Side-chain swaps in an antibody Fv against DNA polymerase III subunit theta

The target is theta, a small subunit of bacterial DNA polymerase III. Its site is a helical surface where charged side chains lie among hydrophobic ones, and the binder is an antibody Fv. All structures here are computer models, and every effect on binding is predicted from them rather than measured.

Target sequence: MKTNLAQLEQTEMDKVNVDLAAAGVAFKERYNMPVVAEAVEREQPEHLRAWFRERLIAHRLASVSLSRLPYEPKVK

Starting Fv: VH: QVQLVQSGAEVKKPGASVKVSCKASGYTFRFHFIHWVRQAPGQGLEWMGWIDPLSGVTNYAQKVQGRVTMTADTSTSTAYMDLRSLRSDDTAVYYCARFPVGDEEGVWGQGTTVTVSS VL: DIVMTQTPLSLSVTPGQPASISCKSSQSVETSSGYTELYWYLQKPGQPPQLLIYEVSNRASGVPDRFSGSGSGTDFTLKISRVEAEDVGIYYCMQLLDFLATFGQGTKVEIK

The predicted pose of the binder on its target:
Amino acid sequence: MKTNLAQLEQTEMDKVNVDLAAAGVAFKERYNMPVVAEAVEREQPEHLRAWFRERLIAHRLASVSLSRLPYEPKVK
Amino acid sequence: QVQLVQSGAEVKKPGASVKVSCKASGYTFRFHFIHWVRQAPGQGLEWMGWIDPLSGVTNYAQKVQGRVTMTADTSTSTAYMDLRSLRSDDTAVYYCARFPVGDEEGVWGQGTTVTVSS
Amino acid sequence: DIVMTQTPLSLSVTPGQPASISCKSSQSVETSSGYTELYWYLQKPGQPPQLLIYEVSNRASGVPDRFSGSGSGTDFTLKISRVEAEDVGIYYCMQLLDFLATFGQGTKVEIK
């Protein structure tokens, strides 16, 4: 809960921030908003850019799953 | 010390399923993909897929797509690989691994021998 | 899928002599950010693979400097300047572009 964020080591907080940046890229891509993934990667700390790339592919794959249209309900 | 420890050897008949476990220790499990790689006797290494323990998202090699399910339990820091509809050519040593990410070199589990015979 | 082709598949070396292993990819293994996802592993008998070289040319921790990696584009090379008895095993190149790993067929190195 709230105490988890307060107890996170700085290294883990940095990884969370990089994950959020990757999620933002995937979100903008899904909605055809302007974004350059490589530019966002270069903004990340150098030692976390590989982590950014892992997060980005995970978010992209999850985003494709979310765009799938739901099965038509039989309620009607 | 970073390590991945796998479950013990399995002997199965064709058509059965096998579930191999991979327990992580010495690092924060949710911050690294777990890859699965297998090696048939006398053969090379064959990548099977990865799981992202943070999100549960998976990506499978085409050869095993439809027969494999990879899962992760962050509360126990354990990844699982479930391979169904086993065939004799699934006989292999199955490895879990963290691959290199930036300057982090990763680690491999000790391997789990799965033998599929009638 | 990116196909990784190793040559030779088998190499018999006199101790103290050099060895060279080629790995060719069917397409570029460079990320859009300019990182080349090419790795070399050694698998000794009865052991899991162990990392030798990451990102083409960087030696992993504890790897002796007689091991060196080089290459660009689709052509990569692992060199052992002086082969020792402990270097026996099967060497694999691996590409990891977009985290979709593929391995070369392996090169068995043995001492004659």
């Amino acid at each position: 809960m709230k105490t988890n964020l307060a107890q996170l080591e700085q290294t883990e907080m940095d990884k969370v921030n990089v994950d959020l940046a990757a999620a933002g890229v995937a979100f903008k891509e899904r909605y055809n908003m302007p974004v350059v993934a490589e530019a966002v990667e270069r903004e990340q700390p150098e030692h976390l850019r590989a982590w950014f790339r892992e997060r980005l592919i995970a978010h992209r794959l999850a985003s494709v799953s979310l765009s799938r249209l739901p099965y038509e309900p039989k309620v009607k | 010390q970073v390590q991945l420890v796998q479950s013990g050897a399995e002997v199965k008949k064709p058509g059965a399923s096998v579930k191999v476990s991979c327990k992580a220790s010495g690092y924060t499990f949710r911050f690294h993909f777990i890859h699965w790689v297998r090696q048939a006797p006398g053969q090379g290494l064959e990548w099977m897929g990865w799981i992202d323990p943070l999100s549960g998202v998976t990506n499978y090699a085409q050869k095993v797509q439809g027969r494999v399910t990879m899962t992760a339990d962050t509360s126990t820091s354990t990844a699982y690989m479930d391979l169904r509809s086993l065939r004799s050519d699934d006989t292999a040593v199955y490895y879990c691994a963290r691959f290199p990410v930036g300057d982090e070199e990763g680690v491999w589990g000790q391997g789990t021998t799965v033998t599929v015979s009638s | 899928d990116i196909v990784m082709t190793q040559t030779p598949l088998s190499l018999s070396v006199t101790p103290g002599q050099p060895a060279s292993i080629s790995c060719k990819s069917s397409q570029s293994v460079e990320t859009s950010s300019g990182y080349t996802e090419l790795y070399w592993y050694l698998q000794k008998p009865g052991q899991p693979p162990q990392l030798l070289i990451y990102e083409v040319s960087n030696r992993a921790s504890g790897v002796p400097d007689r091991f060196s990696g080089s290459g660009s584009g689709t052509d990569f090379t692992l060199k052992i300047s002086r082969v020792e008895a402990e270097d026996v095993g099967i060497y694999y190149c691996m590409q990891l572009l977009d985290f979709l790993a593929t391995f070369g067929q392996g090169t068995k190195v043995e001492i004659k």

Binder residues carry H: for the heavy chain or L: for the light chain, and target residues have no prefix. Numbering is sequential along each chain, with no antibody scheme applied. Each variant is made from and compared with the template, the best design so far.

At the start, CDR-H1 reaches E12 through H:T28 and H:R30, sets H:F31 against E12, K15 and W51, and lays H:F33 over E54, I57 and A58. CDR-H2 meets the stretch from W51 to L61, and CDR-H3 touches A50. The light chain faces E38, E41, R53, E54 and I57.

With L:F99N, in CDR-L3, predicted affinity rises. The phenylalanine lies against R53, E54 and I57, whereas asparagine keeps the I57 contact and hydrogen-bonds to E54. An amide may suit this charged patch better than a ring does. The gain comes even though H:F33 and H:W50 lose touch with I57 and L:E37 loses its salt bridge to R53. This variant becomes the template.

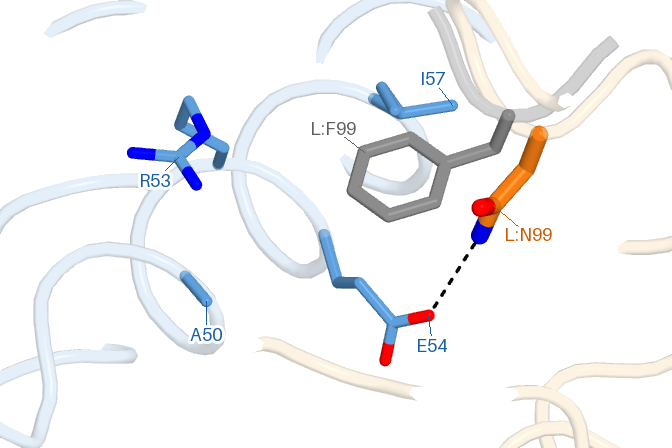
L:F99N beside R53, E54 and I57, with the old side chain in gray, the new one in orange and target residues in blue. Here and below, any dashes link polar atoms that lie close in one sampled model; the description keeps to bonds found in a majority of the models.

The swap H:V101Y, in CDR-H3, has a negative predicted effect. Valine rests on A50 and E54, and tyrosine rests on the same pair. The larger ring finds no new partner, but the contacts do not explain the loss. Valine stays.

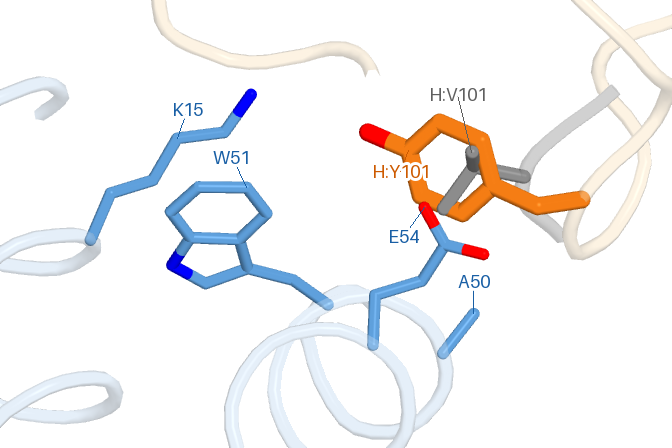
H:V101Y with target residues K15, A50, W51 and E54.

In CDR-H1, H:F31L makes predicted affinity fall sharply. Phenylalanine sits against E12, K15 and W51, joining parts of the target that are distant in sequence, while the leucine variant cannot be placed reliably on the target. Leucine is hydrophobic too, so the breadth and flatness of the ring probably matter. The template is unchanged.

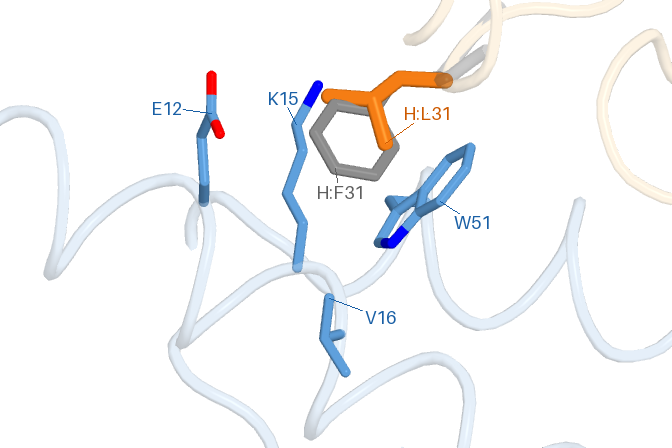
H:F31L laid onto the template's pose, near E12, K15, V16 and W51.

For H:F31W + L:N99H, predicted affinity is about level. Tryptophan covers E12, K15 and W51 as phenylalanine does. Histidine touches E54 and I57 but lacks the asparagine's hydrogen bond. Elsewhere, H:W50 regains I57 and H:V101 loses E54. A larger aromatic at H:31 appears to fit, although the swaps could be offsetting each other. Neither is kept.

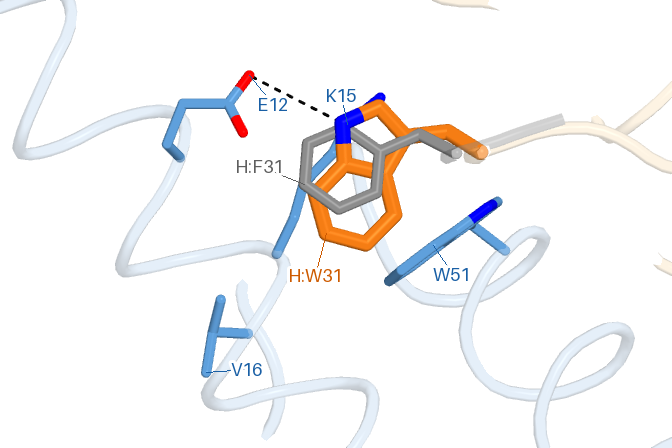
H:F31W among target residues E12, K15, V16 and W51.

The predicted effect of H:F31L + H:E104G is strongly negative. In the template, H:F31 contacts K15 and its neighbours, and H:E104 of CDR-H3 forms a salt bridge with that same lysine. The variant has no dependable binding mode. Since H:F31L alone causes a large fall, this says little about the glutamate. Both swaps are dropped.

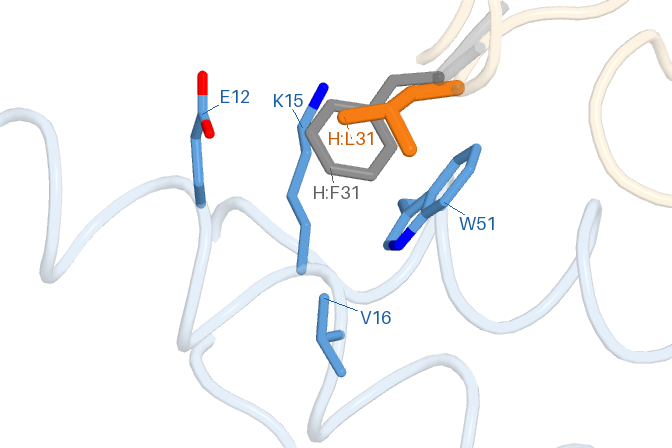
H:F31L overlaid on the template's pose, with E12, K15, V16 and W51.

H:L54Q changes CDR-H2, and predicted affinity falls steeply. Leucine lies against W51 and R55. With glutamine the Fv adopts a different pose, in which the new side chain meets R60. A polar amide at this reach may be a poor cover for the tryptophan ring and the arginine's carbon stem. Leucine is retained.

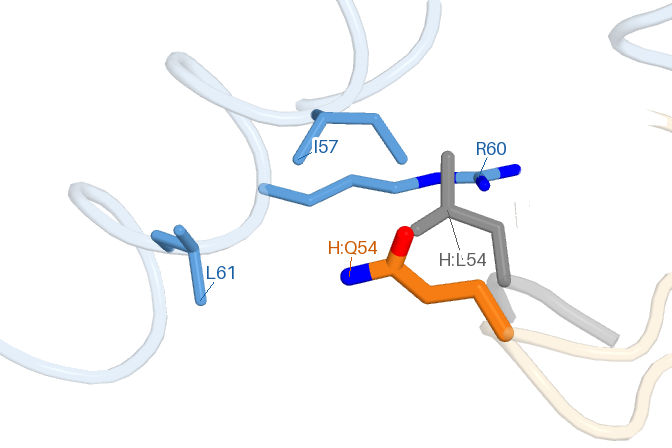
H:L54Q near I57, R60 and L61, with the template binder laid onto the variant's pose.

In the same loop, H:D52S has a negative predicted effect. The aspartate's salt bridge to R55 becomes a hydrogen bond from serine. H:W50 picks up A58, but L:N99 loses its hydrogen bond to E54. A neutral hydroxyl seems only a partial substitute for a carboxylate facing arginine, and the template keeps aspartate.

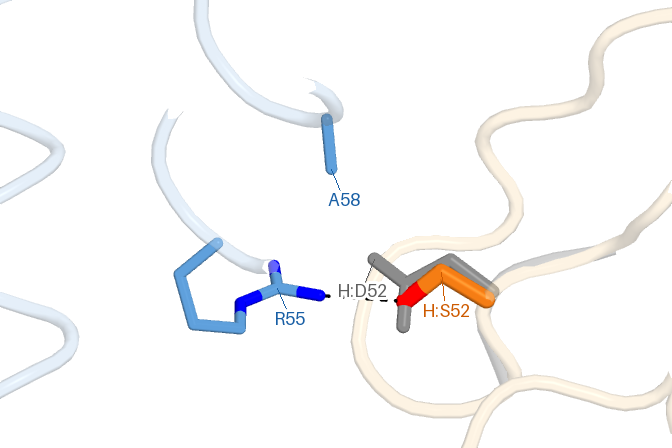
H:D52S next to target residues R55 and A58.

L:D98E, in CDR-L3, leaves predicted affinity essentially unchanged. Either acid only grazes I57, so the extra methylene adds no evident interaction at this edge of the interface. The swap is not carried forward.

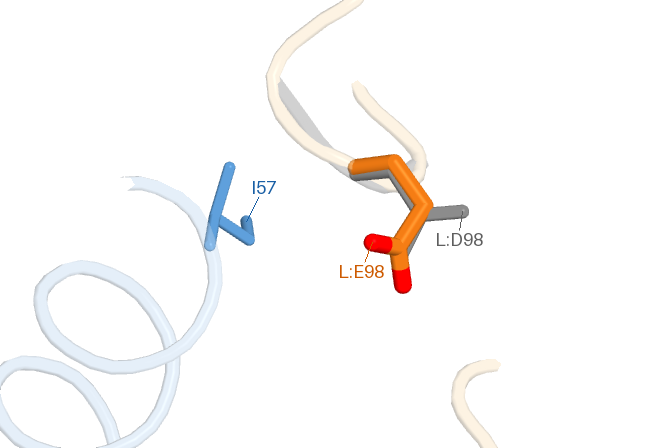
L:D98E beside target residue I57.

When H:F31L + L:N99D are made together, predicted affinity falls a long way. No trustworthy pose emerges to compare with the template's ring contacts at E12, K15 and W51 or its hydrogen bond to E54. Aspartate would replace a donor with a negative charge near E54, but H:F31L is enough to account for the result. The template stands.

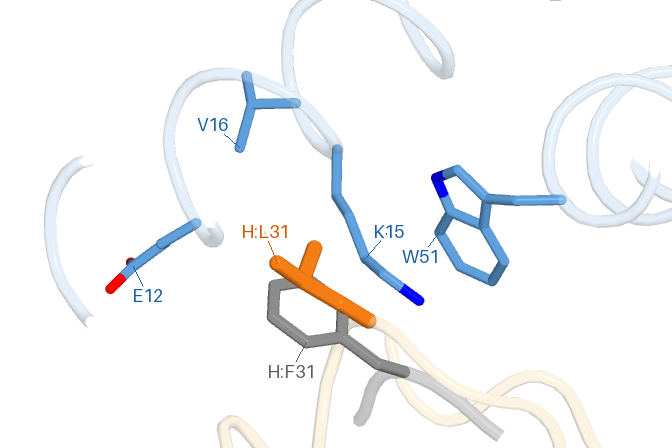
H:F31L with target residues E12, K15, V16 and W51.

H:G102R + L:Y35K has a strongly negative predicted effect. In the template, the CDR-H3 glycine just brushes A50, and the CDR-L1 tyrosine leans on R53. The variant's position on the target is unresolved. Lysine could repel R53, and arginine could crowd or reshape CDR-H3, but the two cannot be separated here. Neither is adopted.

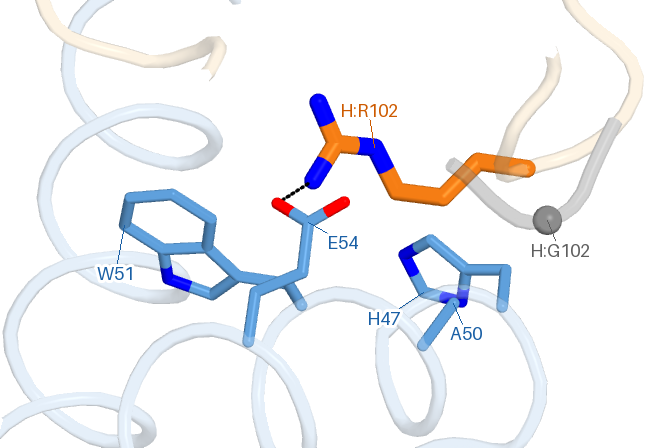
H:G102R near target residues H47, A50, W51 and E54.

With H:F31L + L:S32G, predicted affinity falls sharply. The pose shifts, leaving leucine on I57, away from the phenylalanine's site at E12, K15 and W51. In CDR-L1, the serine's hydrogen bond to E38 gives way to one from the glycine backbone to E43. H:R30 loses its salt bridge to E12, and H:L54 leaves W51 and R55. This fits a role for the H:31 ring in positioning the heavy chain, though the glycine's share is unknown. The variant is set aside.

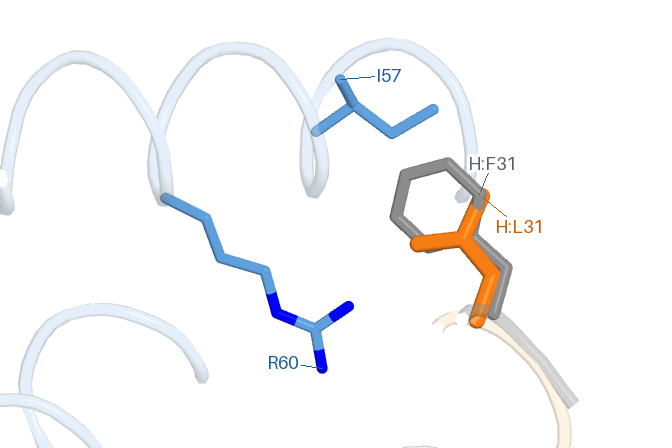
H:F31L near I57 and R60, with the template binder laid onto the variant's pose.

For H:T58I + L:S32D, the predicted effect is positive. In CDR-H2, threonine and isoleucine alike make only marginal contact with L61. At L:32, the hydrogen bond to E38 is replaced by an aspartate lying against that glutamate, a pairing of like charges that would normally be unfavorable. These contacts do not explain the gain, and neither swap can be credited alone. Both join L:F99N in the template.

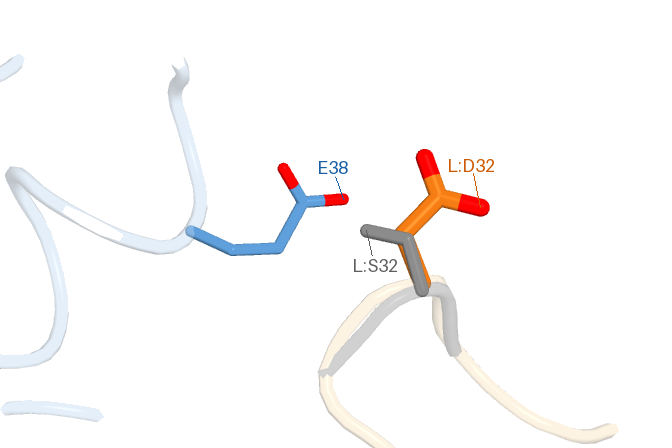
L:S32D beside target residue E38.

H:W50V, in CDR-H2, brings a large fall in predicted affinity. Tryptophan reaches L61, whereas valine makes no consistent contact with the target, and H:N59 loses L61 as well. A new salt bridge from L:D32 to R60 does not make up the difference. The large ring probably supports the loop's hydrophobic cover of L61, and it stays.

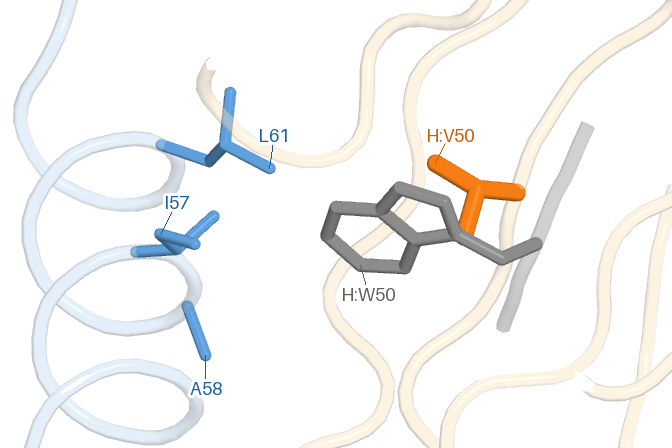
H:W50V with target residues I57, A58 and L61.

The predicted effect of H:E104D is roughly neutral. In the current template the glutamate only skims K15, and the shorter aspartate has no stable target partner. There seems to be little here to lose. The template keeps glutamate.

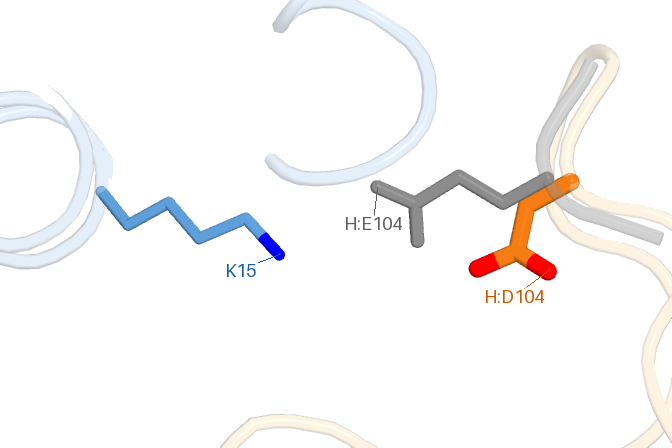
H:E104D near target residue K15.

With H:D52Y, predicted affinity falls steeply. Aspartate pairs with R55, while the tyrosine variant yields no reliable complex. The loss is greater than serine causes in the earlier template, which suggests that added bulk compounds the missing charge. Aspartate remains.

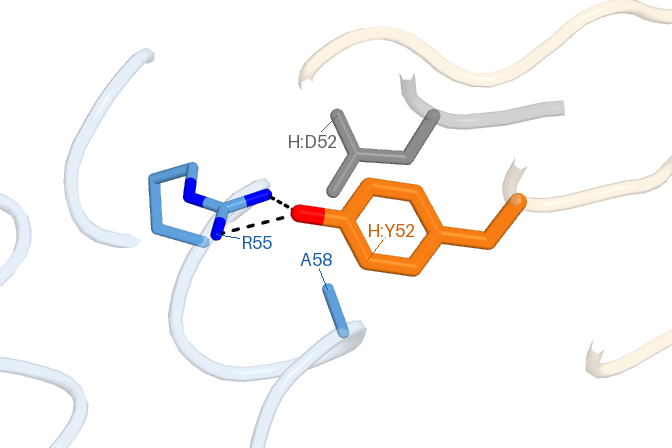
H:D52Y beside target residues R55 and A58.

After H:L54R, predicted affinity holds about steady. Arginine preserves the leucine's contacts with W51 and R55 and extends to D19, forming a salt bridge, but also brings its positive charge close to R55. Attraction and repulsion may roughly cancel. Its longer carbon stem and the D19 pairing could explain why it is tolerated where glutamine is not. Leucine stays in the template.

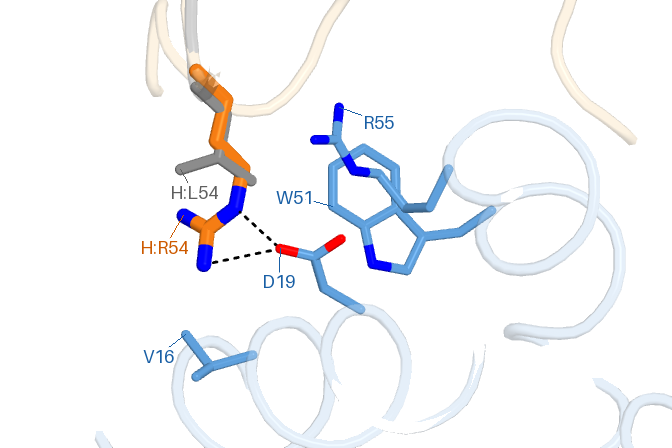
H:L54R among target residues V16, D19, W51 and R55.

The pair H:D52G + L:Y35K has a large negative predicted effect. It removes both the carboxylate that pairs with R55 and the ring that rests on R53, and the Fv cannot be positioned with confidence. Other swaps at H:52 also lower predicted affinity, so glycine is a plausible cause, but the lysine's part is not isolated. Both are discarded.

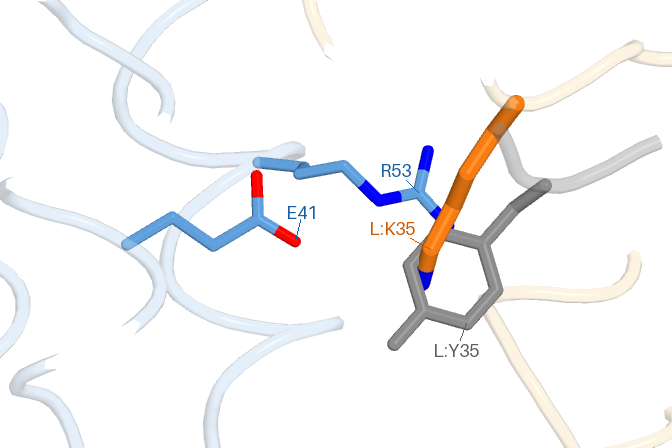
L:Y35K with target residues E41 and R53.

H:F33D, in CDR-H1, makes predicted affinity fall sharply. Phenylalanine lies across E54 and A58, and the aspartate variant gives no credible pose. The swap probably costs that nonpolar contact while placing a negative charge near E54. Phenylalanine is kept.

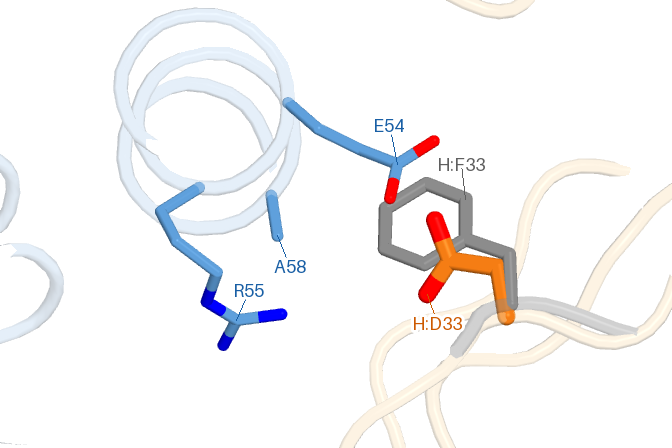
H:F33D laid onto the template's pose, near E54, R55 and A58.

The best design overall is the starting Fv with H:T58I + L:S32D + L:F99N. Its predicted affinity is higher than that of the start, and its interface is modelled with moderate confidence.

Final Fv: VH: QVQLVQSGAEVKKPGASVKVSCKASGYTFRFHFIHWVRQAPGQGLEWMGWIDPLSGVINYAQKVQGRVTMTADTSTSTAYMDLRSLRSDDTAVYYCARFPVGDEEGVWGQGTTVTVSS VL: DIVMTQTPLSLSVTPGQPASISCKSSQSVETDSGYTELYWYLQKPGQPPQLLIYEVSNRASGVPDRFSGSGSGTDFTLKISRVEAEDVGIYYCMQLLDNLATFGQGTKVEIK

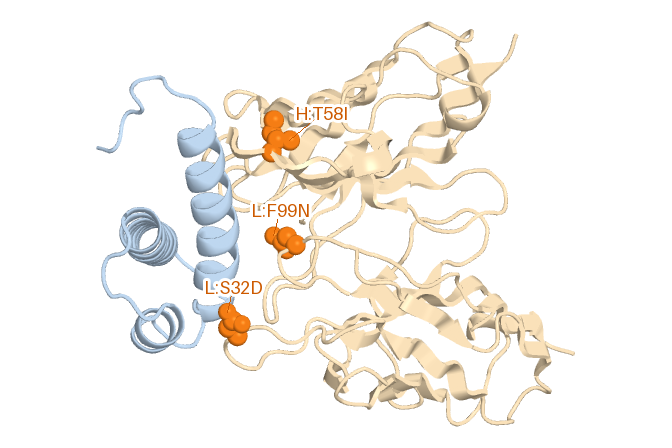
The whole final complex, with the target in pale blue, the binder in pale orange and the side chains that differ from the start as orange spheres.

Against this target, the predictions favor an interface carried by CDR-H1 and CDR-H2, with large rings in place. H:31 needs an aromatic against E12, K15, V16 and W51: phenylalanine serves, and tryptophan appears tolerated within a double swap. Phenylalanine at H:33 covers E54 and A58, and tryptophan at H:50 covers L61, though each is tested against only one alternative. R55 is best met by aspartate at H:52. Next to it, H:54 needs a side chain that can lay carbon atoms along W51 and R55, as leucine and arginine do.

On the light chain, the predictions favor asparagine over phenylalanine at L:99, where it hydrogen-bonds to E54 and still touches I57. They favor H:I58 and L:D32 as a pair, for reasons the contacts leave open. Keeping L:Y35 on R53 is prudent, although the evidence comes only from double swaps. Exchanging one acid for the other at L:98 or H:104 makes little predicted difference. The choices to avoid, on these predictions, are leucine at H:31, aspartate at H:33, valine at H:50, an uncharged or bulky residue at H:52, glutamine at H:54 and tyrosine at H:101.